Changing a minibinder against an Actinomycetes SHOCT domain-containing protein

Target sequence: MTGFLGKWLKMPTLGERLRAQGVRDDLVRAAERTAFGRQTDRELPRLAELLTDQEVVIQLVEGRWNKKMGLFALTSRRVLFVPGGDAPYGAEVPLTEVVSVESGKAKGMGTVEVRTESSRLQVDQILGTQADTFAANTRAAMTPAGDGPAVYRDPLQELAELRALHAAGAVSDEEFAQRKIRLMDEI

Starting binder sequence: MSEAFRRFLEELEAVSDEELGEYLSEEDRKLGRRVIKAAVKRGNPREIDRQRRAFRELVEMNQ

Co-folded model of the target and the binder:
């Protein structure tokens, strides 16, 4: 008999829903690493429409710009902000125009400021330490060499990889059990 | 938080050990319960998504 847990397990995840809508894989992966406590995931289809084939999504955070909550995205080419509501575009700064990127805190929430020669883009209301990682990844992405920004570690992805390794016999039962517990604590 | 979501969290928290046992070994029921507690504590629909994915992985490990 299917109880509550069976029904819960059958519900599609955010990633499954996005892929079913045809959302590009790099954006889905970034969204799966993002905390959406402010329901900004509703802006993901509009963000997908703004992206080109010439860029890869590196990181997403929820934030506020110009008094509107929305999605703040770092790609291999630019940072951009997609506000909630009617406007499909909020702000965009090509990485080649960025002079500096700084993170900080205001009223207990994270901030990121992106400066150009002529302007600034300031996003606030960013959860946790995500402002610091976003700023660091943006600075890394400004370097044109092939090193790229640090990939955001995702313990849920590591858990899936551990399962596959164990199924293939590459990890002992004892090591599997120990690593499983550690990864579950990190999620 | 909507009333429907609040009821969802209450049902999730009330899941019995018998129901967990349909999916998880005795040892992994403790991990499953911890995932459920984390999901309820965070109280937010999108964070529930991550905990559900974690629970699915745990279930697949018990196949």
């Amino acid at each position: 008999m299917t109880g509550f847990l069976g029904k819960w397990l059958k519900m599609p995840t955010l990633g499954e829903r996005l892929r079913a809508q045809g959302v590009r894989d790099d954006l889905v992966r970034a969204a799966e690493r993002t905390a959406f406590g402010r329901q900004t995931d509703r802006e993901l289809p509009r963000l997908a429409e703004l992206l080109t084939d010439q860029e890869v999504v590196i990181q997403l955070v929820e934030g506020r710009w110009n008094k509107k909550m929305g999605l703040f995205a770092l790609t291999s080419r630019r940072v951009l902000f997609v506000p909630g509501g009617d406007a499909p575009y909020g702000a965009e700064v090509p990485l080649t125009e960025v002079v500096s990127v700084e993170s900080g805190k205001a009223k207990g929430m994270g901030t990121v400021e992106v400066r150009t020669e002529s302007s600034r883009l300031q996003v606030d209301q960013i959860l946790g330490t995500q402002a610091d990682t976003f700023a660091a990844n943006t600075r890394a992405a400004m370097t044109p060499a092939g090193d790229g920004p640090a990939v955001y570690r995702d313990p849920l992805q590591e858990l899936a990889e551990l399962r596959a390794l164990h199924a293939a016999g590459a990890v002992s039962d004892e090591e599997f059990a120990q690593r499983k517990i550690r990864l579950m604590d990190e999620i | 938080m909507s009333e429907a979501f609040r009821r969802f969290l209450e049902e999730l928290e009330a899941v019995s050990d018998e129901e967990l046992g349909e999916y998880l070994s005795e040892e992994d029921r403790k991990l499953g319960r911890r995932v459920i507690k984390a999901a309820v504590k965070r109280g937010n629909p999108r964070e529930i998504d991550r905990q559900r994915r974690a629970f699915r992985e745990l279930v697949e490990m018990n196949q």

All structures and binding outcomes here are computed predictions, and none has been measured.

1. Are the binder changes L12Y and R53W harmful or helpful? Prediction: Harmful, apparently, compared with the start. Y12 still lies against target F4 and W8, and W53 against target T13, E32 and L156. However, binder I48 leaves target W8, and binder R56 loses a hydrogen bond to the target backbone, so the bulky rings may disturb their neighbours.

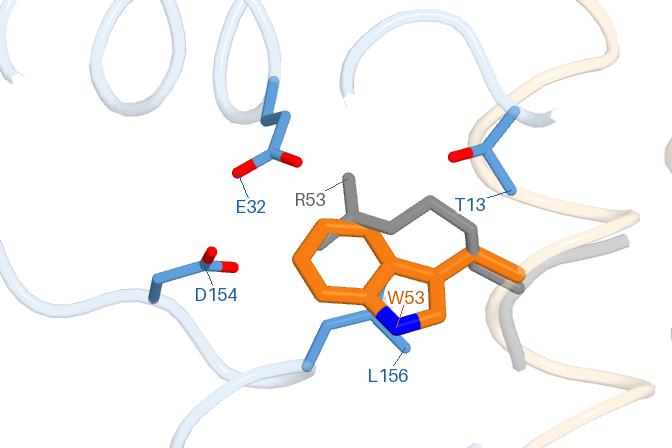
R53W with target T13, E32, D154 and L156, showing the old side chain in gray, the new in orange and target residues in blue. Each close-up shows one of several predicted models, with close polar atoms joined by dashes; the text goes by what most predictions agree on, which may be fewer bonds.

2. Do F8I and F55M compromise binding relative to the start? Prediction: No, they improve it. I8 touches target F4 and M11 instead of F4 and W8. In binder helix 4, M55 keeps target L5, W8 and L9, and flexible methionine may fit this hydrophobic patch more easily. The pair is kept, giving the working design.

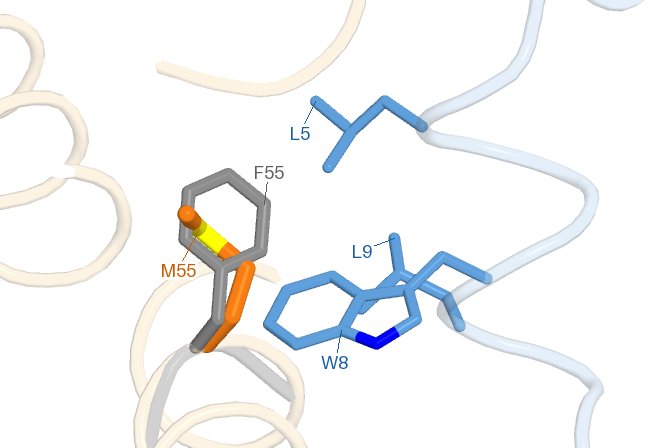
F55M with target L5, W8 and L9.

3. What is the impact of E19A, R52E and E60I? Prediction: Binding strength decreases sharply, and the binder cannot be placed reliably. In the working design, E19 hydrogen-bonds to the target backbone at F4 and L5, and R52 at M11 and P12. Disrupting these anchors may be responsible.

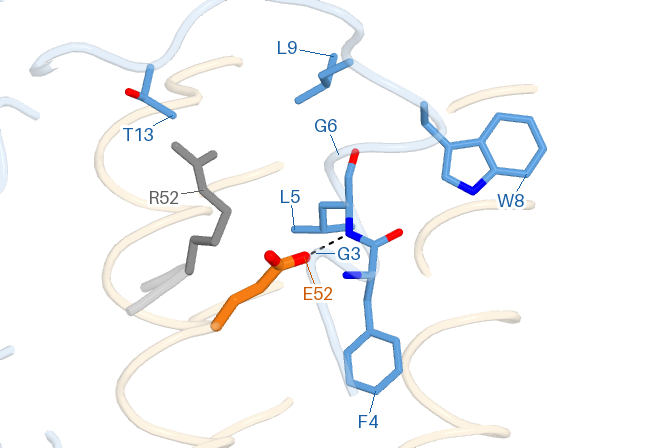
R52E with target F4, L5, W8, L9 and T13.

4. Is binding preserved, improved or reduced following E47R and R50W? Prediction: Reduced. Binder position 47 loses contact with target F36. W50 keeps the hydrogen bond to the target E32 backbone and reaches target R33, but being uncharged, it gives up the salt bridge to target D154, a plausible cost.

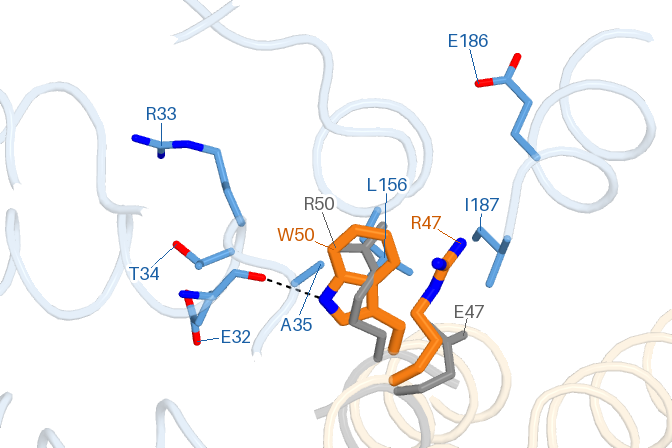
R50W and E47R with target E32, R33, T34 and L156.

5. Are A38K and E60R harmful or helpful? Prediction: Neither, apparently. The longer K38 reaches from binder helix 3 to hydrogen-bond with the target backbone at M184 and D185, while R60 puts a positive charge beside target R163. Gain and repulsion may cancel. The working design stays as it is.

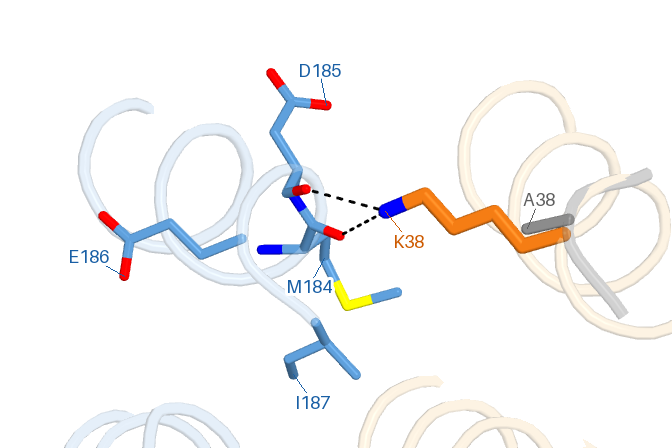
A38K with target M184, D185, E186 and I187.

6. Do R52Q and A54V compromise binding? Prediction: No, they roughly match the working design. Neutral Q52 removes a like charge near target R17 and bonds to the target backbone at W8 and M11 instead of M11 and P12. V54 adds target L156 and M184 to its contact with I187. These contacts do not explain the lack of gain, and the pair is not adopted.

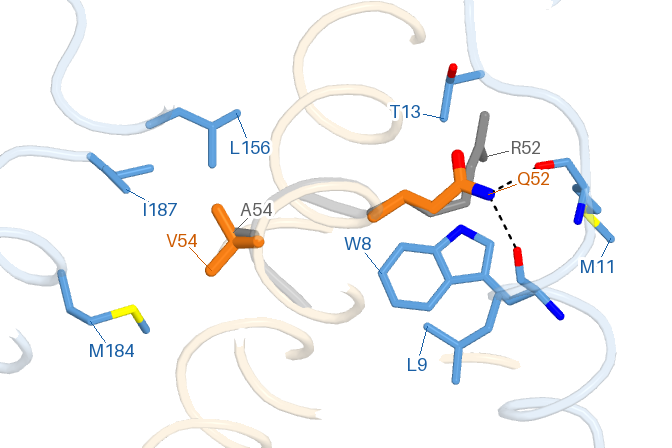
R52Q and A54V with target W8, M11, L156, M184 and I187.

7. How do R46N, R50N and R53Y affect binding strength? Prediction: It decreases greatly. These helix 4 arginines form salt bridges, R46 with target D41 and the others with target D154. Their neutral replacements cannot, and new hydrogen bonds from Y53 to target T13 and E32 seem too little compensation.

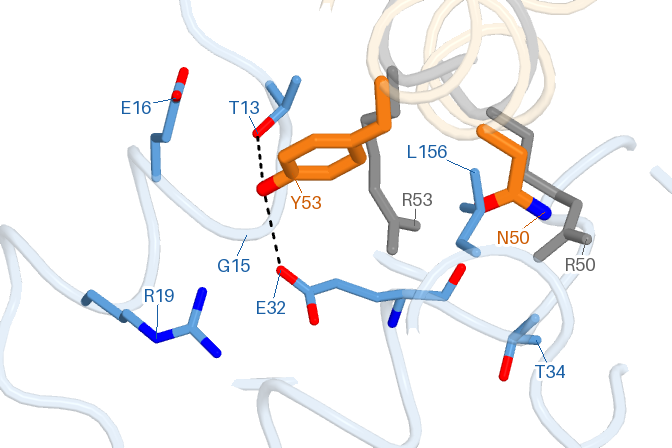
R53Y and R50N with target T13, E32, T34 and L156.

8. Is binding preserved, improved or reduced following R52Y and R56E? Prediction: Greatly reduced, with no trustworthy bound arrangement. Both original arginines hydrogen-bond to the target backbone around M11, and R56 also pairs with target E16. A glutamate at 56 would probably repel that partner.

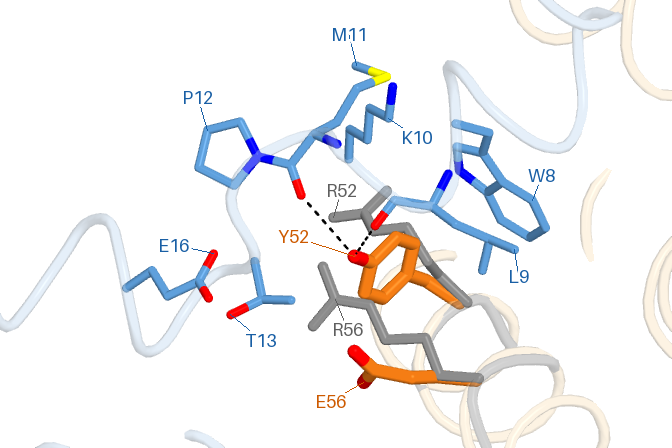
R52Y and R56E with target W8, L9, M11, P12 and E16.

9. Are Y23L, R53E and R56L harmful or helpful? Prediction: Very harmful, apparently. In binder helix 2, L23 trades target L9 for M1. E53 loses the salt bridge to target D154, and L56 loses the one to target E16 along with its backbone hydrogen bonds. This acidic surface seems to prefer positive partners.

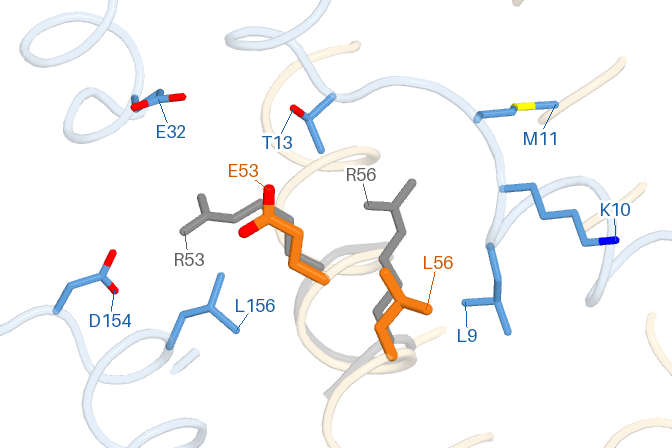
R53E and R56L with target L9, T13, E32, D154 and L156.

10. Do A38K and R52Q together compromise binding? Prediction: No, they improve it. K38 bonds to the target backbone at M184 and D185, where alanine makes no lasting contact. Q52 bonds to it at W8 and M11 without placing a charge near target R17. Each gives no net gain in its earlier pairing, so context appears to matter. Both join the working design.

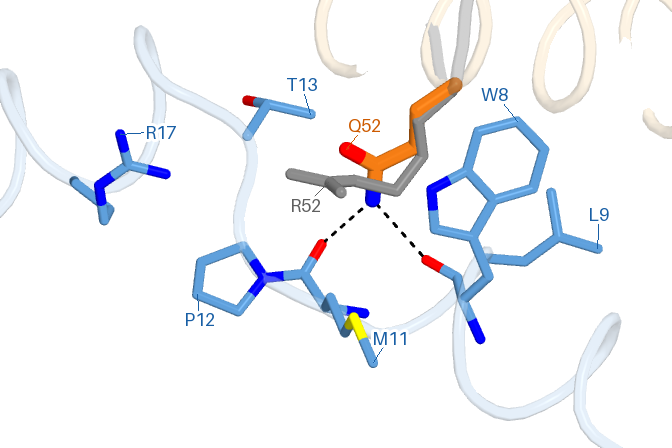
R52Q with target W8, M11, P12 and R17.

11. What is the impact of Q51F and R53L? Prediction: Binding strength decreases. F51 rests against target I187 but cannot make glutamine's hydrogen bond to its backbone. L53 keeps target T13 and L156 but no longer reaches E32. Hydrophobic contact may be a poor substitute for polar groups here.

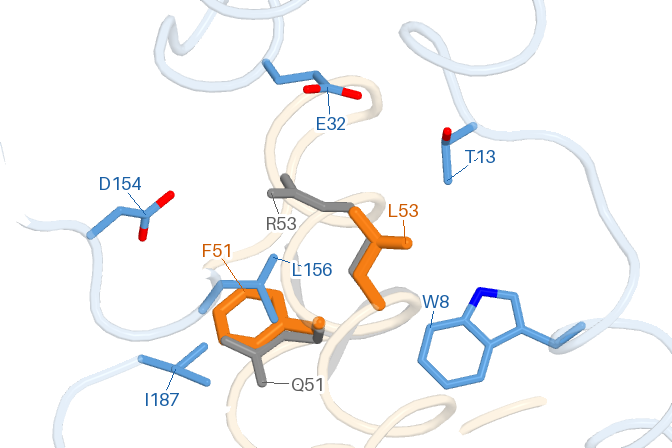
R53L and Q51F with target T13, E32, L156 and I187.

12. Is binding preserved, improved or reduced following V15I, A54V and E60R? Prediction: Improved. In a binder loop, I15 reaches target F4 as well as L5, while V54 extends from target I187 to L156 and M184. Fuller hydrophobic packing may outweigh placing R60 beside target R163, though no single change can be credited. All three are carried forward.

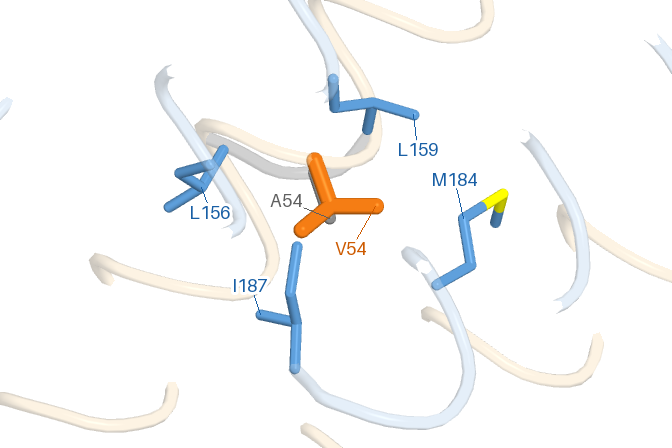
A54V with target L156, L159, M184 and I187.

13. Are L12Q and L20F harmful or helpful? Prediction: Harmful, apparently. Binder L12 covers target F4 and W8, whereas polar Q12 only grazes F4. F20 retains target L5, but binder I15 loses it. Poorer coverage of this hydrophobic patch is a likely cause.

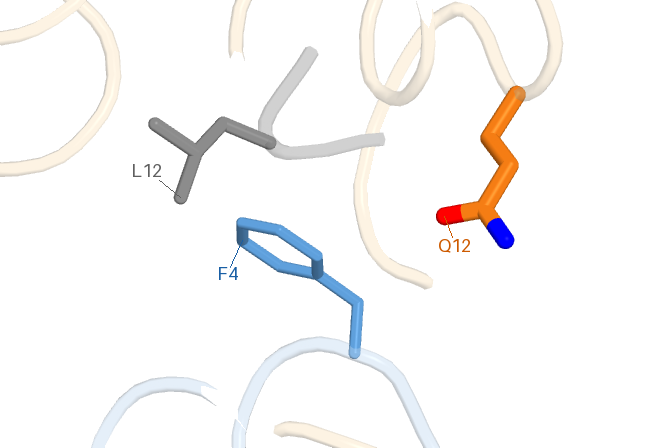
L12Q with target F4, the old binder laid onto the new pose.

14. Do E11K and Q52N compromise binding? Prediction: Yes, they weaken it. Binder position 11 touches target F4 with either charge. N52, one carbon shorter than glutamine, keeps the hydrogen bond to the target backbone at W8 but misses M11, suggesting that reach matters.

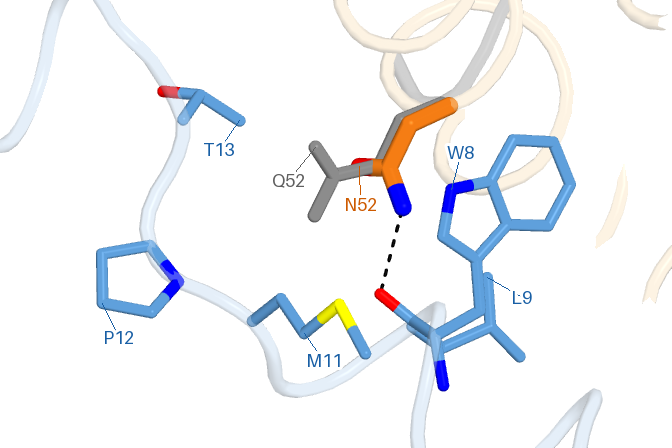
Q52N with target W8, L9, M11, P12 and T13.

15. How do I36V, R42Q and R50V affect binding strength? Prediction: It decreases. Binder position 36 only brushes target W8 either way. Q42 loses the hydrogen bond to the target backbone at I187, and V50 loses those at E32 and T34. Arginine's long, hydrogen-bonding side chain is probably missed.

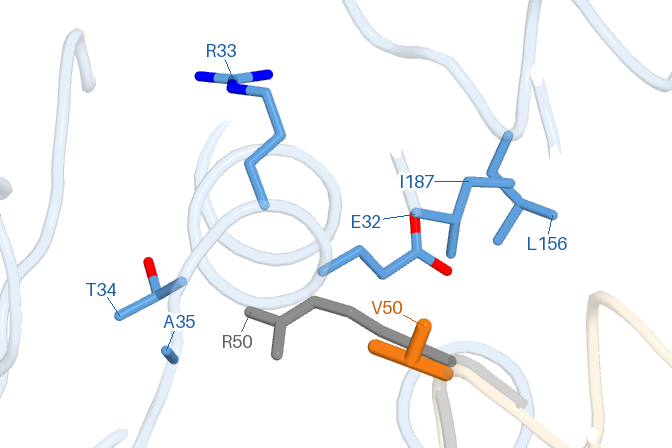
R50V with target E32, T34, L156 and I187.

16. Is binding preserved, improved or reduced following D49Y and V54M? Prediction: Greatly reduced. Y49 exchanges a hydrogen bond to the target L14 backbone for one to target R17, and M54 additionally reaches target L159. Yet binder I15, R42 and N44 all lose contacts, so the larger side chains may push the interface out of alignment.

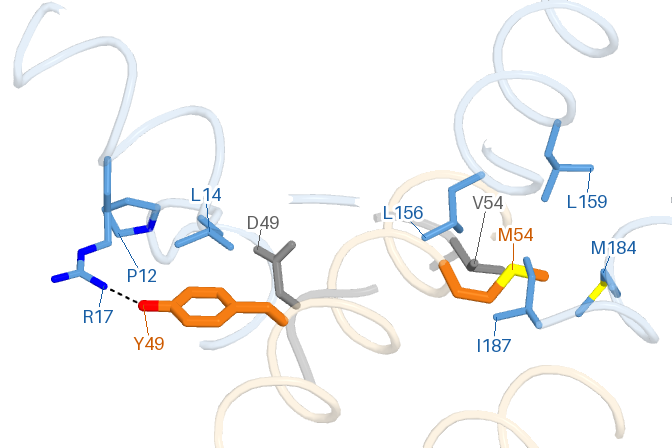
V54M and D49Y with target L14, R17, L156, L159, M184 and I187.

17. Are L12Y, D28W and R50G harmful or helpful? Prediction: Very harmful, apparently. Y12 adds a hydrogen bond to target W8. W28 swaps a salt bridge with target K180 for packing against target L159, R163, F176 and K180. G50 loses its bonds to the target backbone at E32 and T34, and glycine may also loosen helix 4.

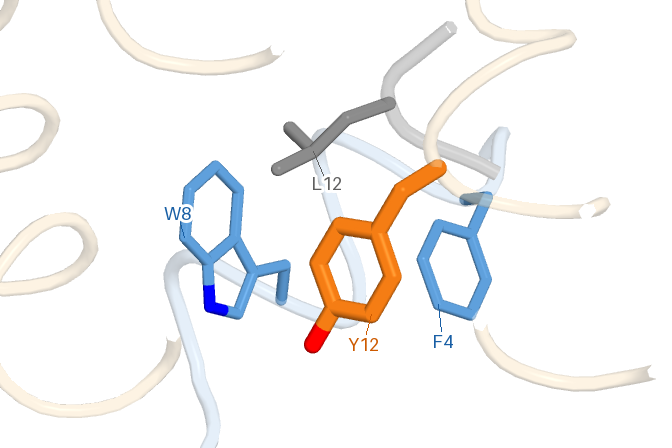
L12Y with target F4 and W8.

The best overall is design 12, which carries F8I, V15I, A38K, R52Q, A54V, F55M and E60R and is predicted to bind far better than the start, with a confidently modelled interface.

Final binder sequence: MSEAFRRILEELEAISDEELGEYLSEEDRKLGRRVIKKAVKRGNPREIDRQQRVMRELVRMNQ

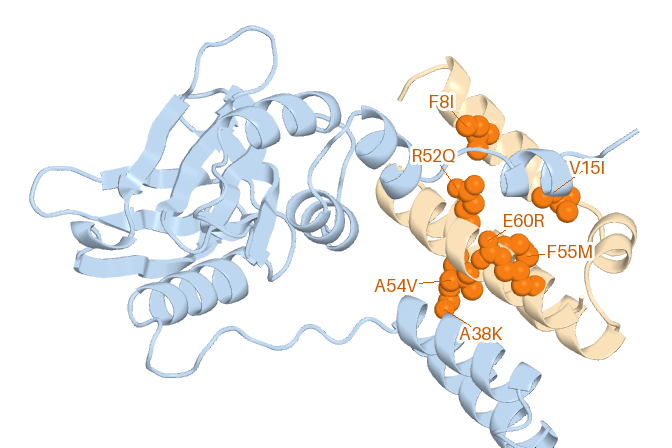
The whole final complex, with the target pale blue, the binder pale orange and side chains that differ from the start as orange spheres.

The predictions favor hydrophobic cover for target F4, L5, W8 and L9, supplied by binder I8, L12, I15, L20, Y23 and M55. They also favor a compact valine at binder position 54, against target L156, M184 and I187. Around these patches, they favor binder side chains that hydrogen-bond to the target backbone: E19, K38, R42, D49, R50, Q52 and R56. Complementary charges complete the interface, with binder D28, R46 and R56 facing target K180, D41 and E16 respectively.

The predictions disfavor replacing the binder arginines at 50, 53 and 56, putting tyrosine or glutamine at 12, shortening Q52, or adding bulk at 49 and 54 together. Because every design combines changes, these preferences are inferences from patterns across designs.